# Shaping a nanobody against a Bauldia Hpt domain

The target is an Hpt domain-containing protein from Bauldia: MSLHDAPPATSRRRLDAHRRPPIDMEHLKRQTFGDAELERRVLALFSREALRLVEKLKTTEAIDQRREVAHAIVGSARNVGAFPMADLAAQIEQSHAPVAGRLKALEQSVARTRDFISQYLGEG

The binder begins as this nanobody: QVQLQESGGGLVQAGGSLRLTCALSERLSDNYVIGWFRQPPGKEREFVASLLVEDGSTHYTDSVKGRFTISRDNAENTLYLQMNSLKTEDTAVYYCAAGNLLTFLFSGGAPYWGQGTQVTVSS

Predicted structure:
Amino acid sequence: MSLHDAPPATSRRRLDAHRRPPIDMEHLKRQTFGDAELERRVLALFSREALRLVEKLKTTEAIDQRREVAHAIVGSARNVGAFPMADLAAQIEQSHAPVAGRLKALEQSVARTRDFISQYLGEG
Amino acid sequence: QVQLQESGGGLVQAGGSLRLTCALSERLSDNYVIGWFRQPPGKEREFVASLLVEDGSTHYTDSVKGRFTISRDNAENTLYLQMNSLKTEDTAVYYCAAGNLLTFLFSGGAPYWGQGTQVTVSS
């Protein structure tokens, strides 16, 4: 590899953004007091609830109901340390406009987070 | 809206026992957790014990394992904390709390809290 094969700064920025973990595990360990069994139960429950809530959000047309579902995602995600998901859900909660693009981003974040949880729990 | 009311606190000698009661205003759905937190003097509120409504499974912080037992009655509207072999470091205000597991475990994040009951363990 020659010296000028190094990735450009822009590529490194994009790569660093893609490395952001779906869940802050230090946060979660503090919330579960270092109890590994409790941690596993929280992760399993959150994986199911995140999917259920984002699917409910997709079929919710009324703005007030949409905000309630998004709010539930924000709260649950912040509690377990899924901060990228919480940020996306918060953008939907605050929106008065159509949210289709943001909803797709949230779905992708939920899928990534669920995959992370599945690998962490050894479900595979 | 769930209302929670603790009772059973008081002054007890080290090595003694005390039973805390938490009365809930309504039944909770299976996706709920109920349990106990405590706030020792000059310290942050900390988790003590929890009980999942779905299957009755329980969790305890390490410092109380083997000494404290969380349980509920058959009506599921009353939660208990049996505290045995009490130590002076167990002195705290004890709070009953309820929420789904995702909100319950986050300190200060559970949507339903009792007012607290003082437990004082003297040497």
């Amino acid at each position: 590899m020659s010296l000028h094969d190094a990735p450009p700064a822009t590529s490194r920025r994009r790569l660093d953004a893609h490395r952001r973990p779906p869940i802050d595990m230090e946060h979660l360990k503090r919330q579960t007091f270092g109890d590994a069994e409790l941690e596993r139960r929280v992760l399993a429950l959150f994986s199911r609830e995140a999917l259920r809530l984002v699917e409910k959000l997709k079929t919710t047309e009324a703005i007030d109901q949409r905000r309630e579902v998004a709010h539930a995602i924000v709260g649950s995600a912040r509690n377990v340390g899924a901060f990228p998901m919480a940020d996306l859900a918060a953008q939907i909660e605050q929106s008065h406009a159509p949210v289709a693009g943001r909803l797709k981003a949230l779905e992708q974040s939920v899928a990534r987070t669920r995959d992370f949880i599945s690998q962490y729990l050894g479900e595979g | 809206q769930v209302q929670l009311q603790e009772s059973g606190g008081g002054l007890v000698q080290a090595g003694g026992s005390l039973r805390l009661t938490c009365a809930l205003s309504e039944r909770l759905s299976d996706n709920y957790v109920i349990g106990w937190f405590r706030q020792p003097p000059g310290k942050e509120r900390e988790f003590v014990a929890s009980l999942l409504v779905e299957d009755g499974s329980t969790h305890y912080t390490d410092s109380v394992k083997g000494r404290f037992t969380i349980s509920r009655d058959n009506a599921e509207n009353t939660l208990y904390l049996q505290m045995n072999s009490l130590k002076t470091e167990d002195t705290a205000v004890y709070y009953c709390a309820a929420g789904n597991l995702l909100t319950f475990l986050f300190s200060g994040g559970a949507p339903y809290w009792g007012q607290g009951t003082q437990v004082t363990v003297s040497s």

The site consists of the target's helical residues Q31, T32, E37, L38, R41, V42, L45, F46, E49, H71, G75, S76, N79 and V80, plus loop residues F33 and D35. Numbering runs sequentially along each chain and follows no antibody scheme.

All structures and binding effects here are computed, not measured. Each mutant carries substitutions in the binder and is compared with the parent, the best design so far. The first parent has no reliable modelled pose.

## 1. CDR2 and CDR3

Q: What does L52->Y/H59->K/L102->I/F106->L do?

A: It is predicted to impair binding, so the parent stays. Neither design settles into a dependable pose, leaving no contacts to explain the difference.

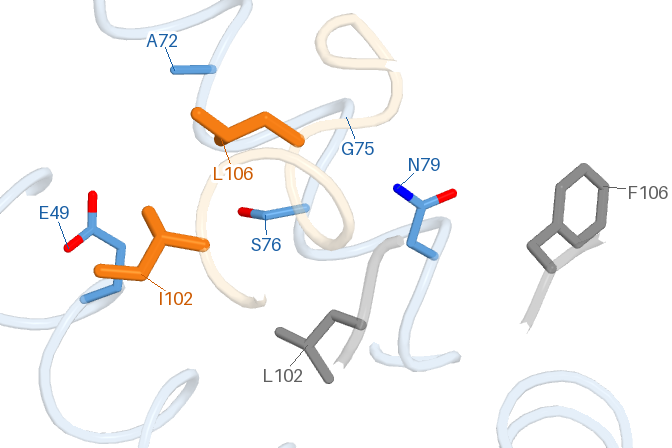
L102->I/F106->L near target E49, S76 and N79, with the old binder overlaid on the new pose; old side chains are gray, new ones orange and target residues blue. Throughout, dashed lines are the polar contacts of just the one model drawn; a bond that most other predictions lack is treated as absent in the text.

## 2. CDR2

Q: What about S57->R alone?

A: This mutant is a better predicted binder and becomes the parent. A credible pose emerges, with R57 forming a salt bridge to target D35 and resting against target E37. Its long, positive side chain plausibly anchors the loop to this acidic patch, as a short, neutral serine could not.

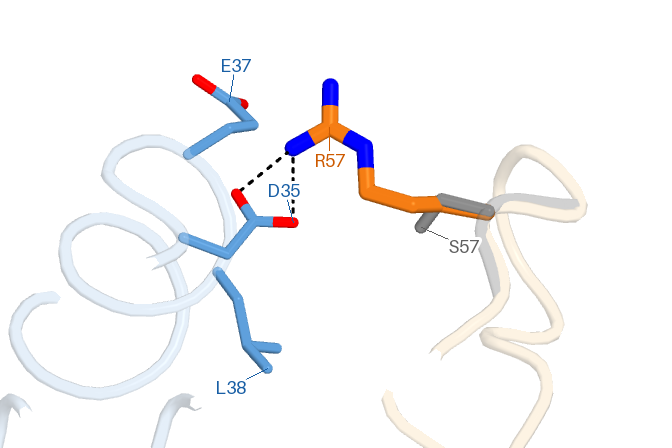
S57->R near target D35, E37 and L38, with the old binder overlaid on the new pose.

## 3. CDR2 and CDR3

Q: How does D55->E/L101->S fare?

A: It is expected to reduce affinity sharply and is discarded. In the parent, D55 pairs with target R41, and L101 lies against target R41, V42 and L45. The mutant has no reliable pose. Glutamate keeps the charge while serine removes nonpolar bulk, making position 101 the likelier, though unproven, cause.

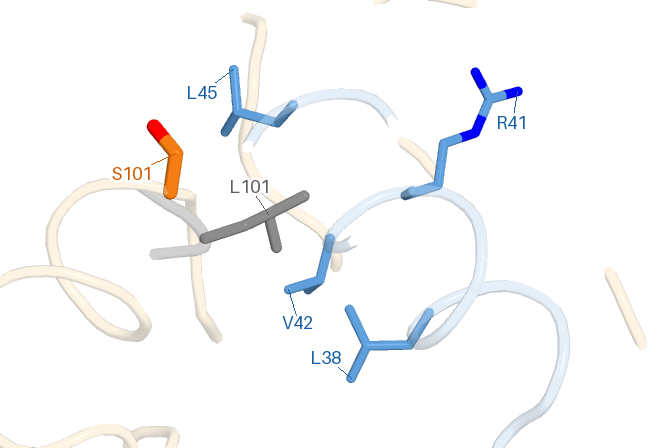
L101->S near target L38, R41, V42 and L45.

## 4. CDR3

Q: What follows from L105->P/G109->D?

A: The pair is predicted to improve binding and is kept. P105 retains leucine's contact with target F33 but gives up target L38, while binder L102 gains target S76. Position 109 makes no lasting contact before or after. Proline may stiffen the loop usefully, but the two effects cannot be separated.

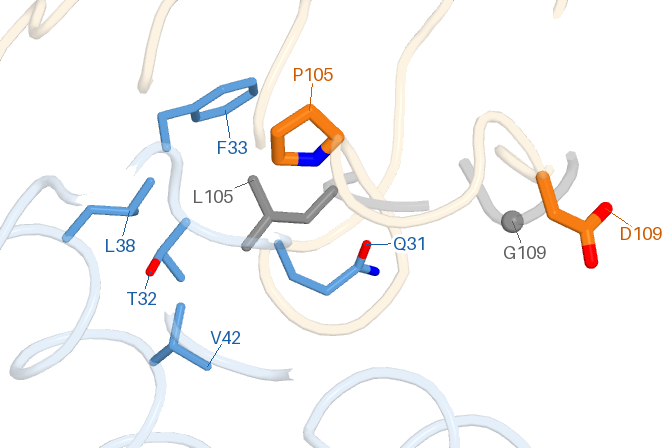
L105->P/G109->D, with target Q31, F33 and L38.

## 5. CDR3

Q: Does T103->N/F106->G make a difference?

A: Predicted binding is essentially unchanged, and the parent remains. Either residue at 103 only grazes target N79. F106 leans on target Q31 and N79, whereas glycine merely brushes target Q31 and F33. The aromatic ring therefore seems dispensable.

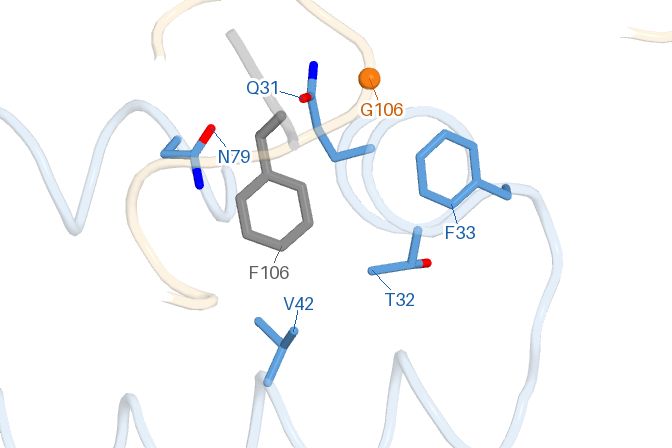
F106->G near target Q31, F33 and N79.

## 6. CDR2

Q: What happens with R57->K?

A: Lysine gives a poorer predicted binder, so arginine stays. R57 lies against target D35 and E37 and bridges to D35; K57 keeps only a salt bridge, now to E37. Positive charge alone appears insufficient, perhaps because arginine's broad, flat tip covers the patch better.

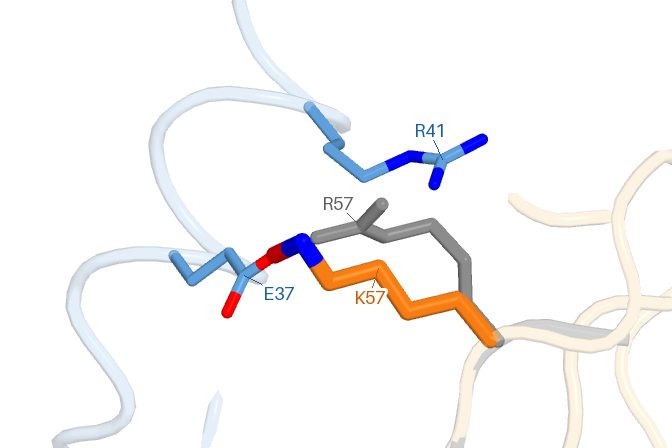
R57->K near target E37 and R41, with the old binder overlaid on the new pose.

## 7. CDR3

Q: How does L101->F/L102->I compare?

A: It is predicted to impair binding severely and is dropped. The parent's leucines together cover target R41, V42, L45, F46, E49 and S76, and the L102 backbone hydrogen-bonds to target N79. The mutant loses any trustworthy pose. Both replacements are hydrophobic, so shape probably matters at one or both positions.

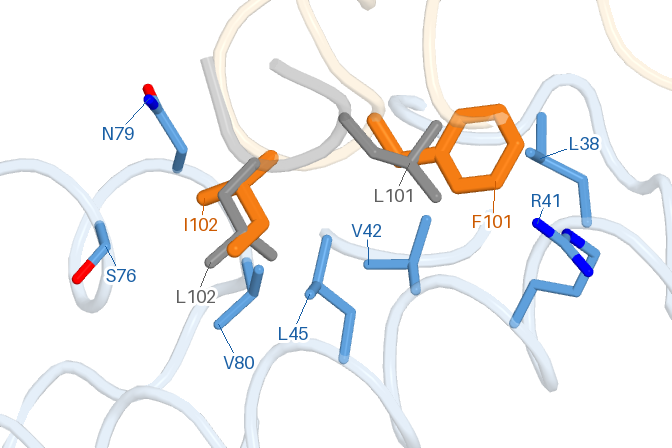
L101->F/L102->I near target V42, L45, S76 and N79.

## 8. CDR3

Q: What comes of N100->H/F104->W?

A: This mutant is expected to enhance affinity and takes over as parent. H100 newly brushes target L45, while neither ring at 104 holds a contact. Elsewhere, binder N31 gains a hydrogen bond to target R41 and contact with target L45. Binder E54 settles against R41 as binder D55 loses its salt bridge there. The benefit may be indirect, through repositioned loops.

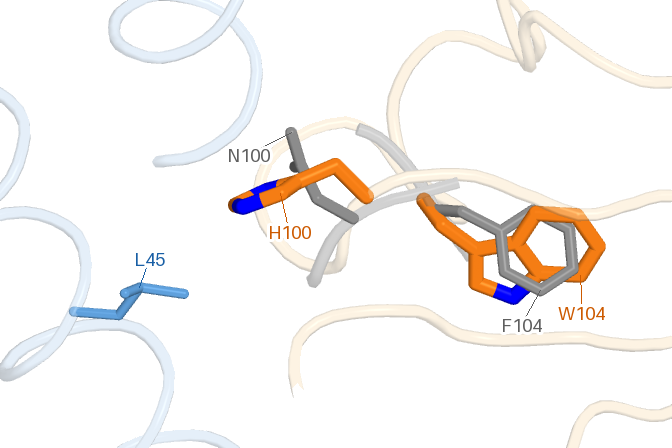
N100->H/F104->W, with target L45.

## 9. All three CDRs

Q: What is the effect of N31->D/R57->G/T103->N/F106->N?

A: The mutant is a much poorer predicted binder and is set aside. Position 31 lets go of target R41 and L45, and glycine at 57 abandons target D35 and E37. N103 still skims target N79, and N106 trades the ring's packing for a hydrogen bond to target Q31. Binder D55 regains target R41 as binder E54 leaves it, but also sits near the like-charged target E37. Given mutants 2 and 6, losing arginine is a likely contributor.

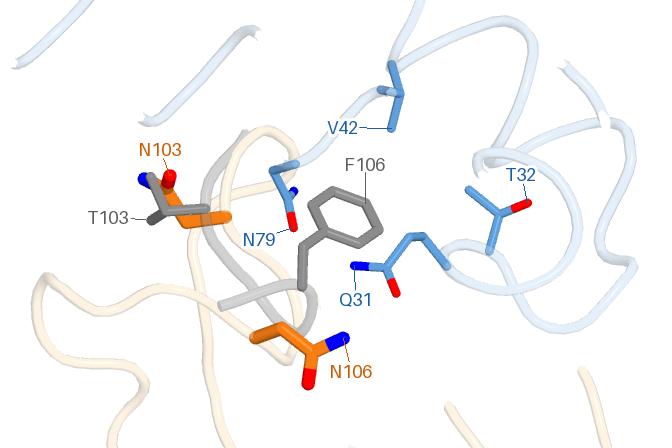
T103->N/F106->N near target Q31 and N79.

## 10. CDR1 and CDR3

Q: Where does D30->S/F106->G/G108->E/P111->A lead?

A: It is predicted to improve binding, and all four substitutions carry forward. Position 30 keeps its hydrogen bond to target R41, made through the backbone. G106 gives up packing on target Q31 and only skims target N79, while binder T103 gains target S76. Positions 108 and 111 hold no contacts either way. These changes do not clearly explain the gain.

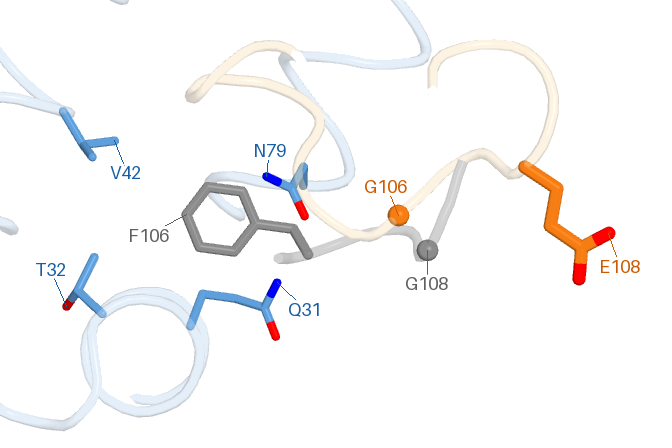
F106->G/G108->E, with target Q31 and N79.

## 11. CDR1 and CDR3

Q: What does V33->A/T103->N bring?

A: Affinity is expected to rise, making this the new parent. Binder position 33 has no stable contact before or after. N103 exchanges threonine's packing on target S76 for light touches on target G75, S76 and N79. Binder P105 gains target Q31 and F33, while binder L101 and L102 lose target V42 and S76, respectively. The loop seems to reseat, though neither substitution can be credited alone.

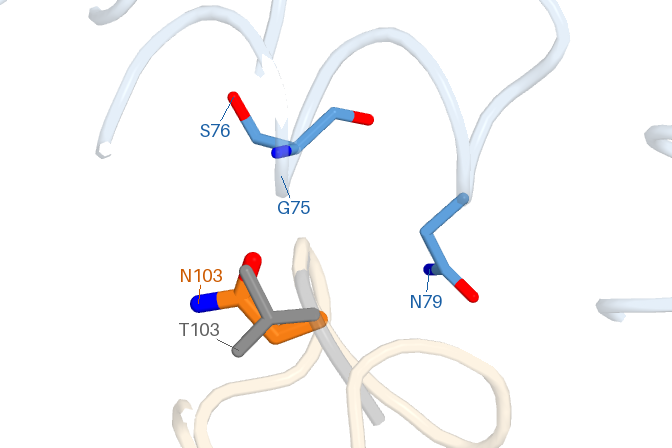
T103->N near target G75, S76 and N79.

## 12. CDR2 and CDR3

Q: How does L52->N/L102->F/N103->S/G106->N perform?

A: It is expected to reduce affinity greatly and is not kept. L52 packs against target L38, which polar N52 hardly reaches. F102 preserves leucine's contacts and adds target S76, while S103 brushes only target N79. N106 loses glycine's backbone hydrogen bond to N79. That loss and the weakened nonpolar contact could both contribute.

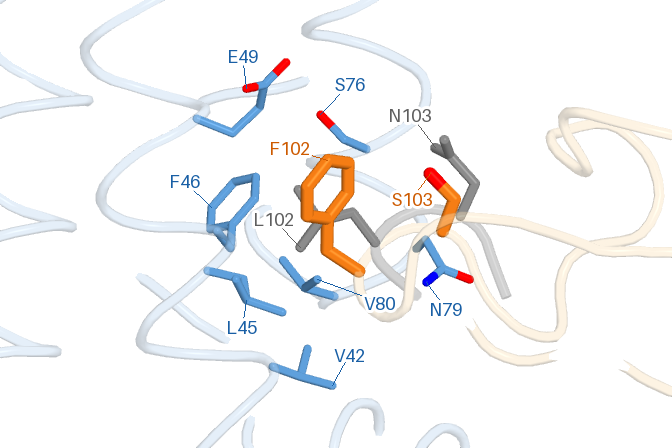
L102->F/N103->S near target L45, F46, S76 and N79.

## 13. CDR3

Q: And L102->F/N103->R/G106->S/S107->I?

A: This is a poorer predicted binder, so the parent stands. F102 again adds target S76, R103 presses on target G75 and S76, and S106 keeps the backbone bond to target N79 while adding hydrogen bonds to target Q31 and N79. However, I107 loses serine's faint touch on N79, and binder P105 leaves target F33. New contacts may not repay a displaced loop.

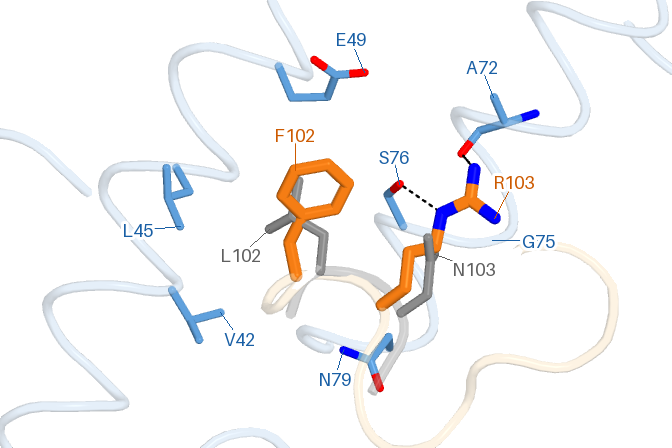
L102->F/N103->R near target L45, E49, G75 and S76.

## 14. CDR1 and CDR3

Q: What results from N31->D/A110->S?

A: Expected affinity stays about level, and the parent is retained. D31 turns the hydrogen bond with target R41 into a salt bridge and still meets target L45. Position 110 holds no contact either way. The cost of stripping water from the charge may offset the bridge. Aspartate alone thus seems unlikely to explain mutant 9.

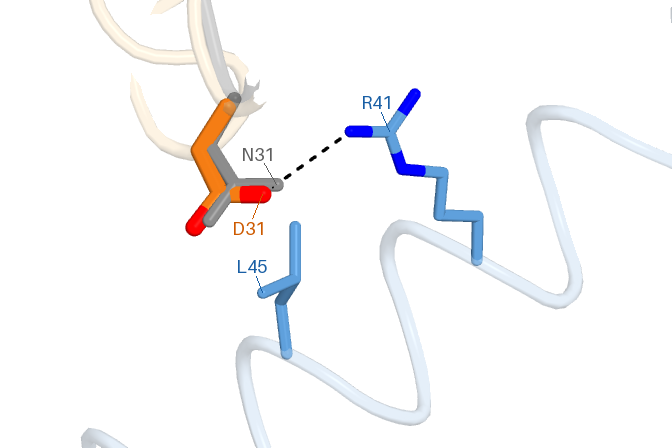
N31->D near target R41 and L45.

## 15. CDR2 and CDR3

Q: What happens with L52->M/P105->V?

A: The pair is predicted to impair binding strongly and is rejected. M52 meets target L38 as leucine does, but V105 keeps only target Q31, losing target F33. Binder W104 and G106 lose their backbone hydrogen bonds to target N79, although binder N103 gains one. Proline may hold the neighboring backbone in place, but methionine's share is unresolved.

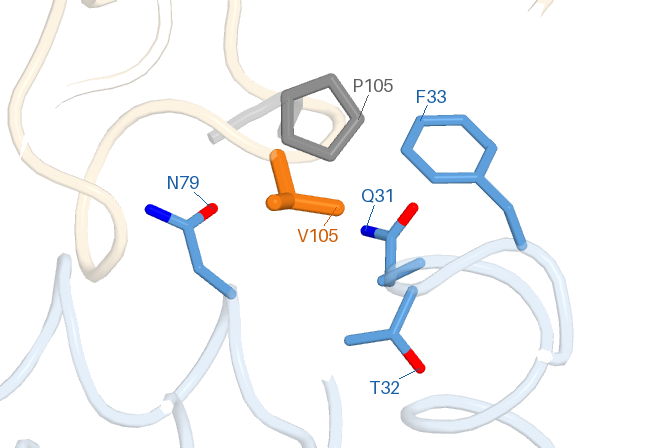
P105->V near target Q31, F33 and N79.

## What this target wants

The best design is mutant 11, a far better predicted binder than the start, with a confidently modelled interface: QVQLQESGGGLVQAGGSLRLTCALSERLSSNYAIGWFRQPPGKEREFVASLLVEDGRTHYTDSVKGRFTISRDNAENTLYLQMNSLKTEDTAVYYCAAGHLLNWPGSEDAAYWGQGTQVTVSS

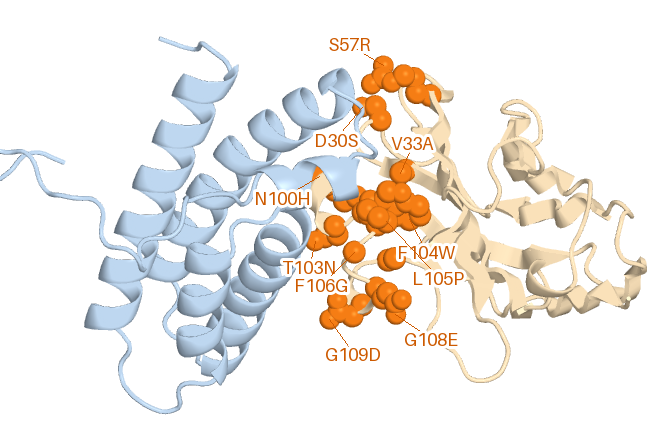
The final complex, with the target pale blue, the binder pale orange and side chains that differ from the start as orange spheres.

The predictions favor a nonpolar center, with binder L52, L101 and L102 covering target L38, L45 and F46. Binder P105, H59 and framework F47 meet target F33. The backbones of binder L102, W104 and G106 hydrogen-bond to target N79, an arrangement that proline at 105 and glycine at 106 may support.

Around that center, they favor arginine at 57 for target D35, joined by a hydrogen bond from binder H59. Target R41 takes acidic E54, the backbone of S30 and asparagine or aspartate at binder position 31. Binder D109 hydrogen-bonds to target H71.

The predictions discourage replacing R57, even with lysine. They also weigh against altering the three leucines or P105, although those changes appear only in combinations. An added contact or salt bridge does not by itself promise better predicted binding.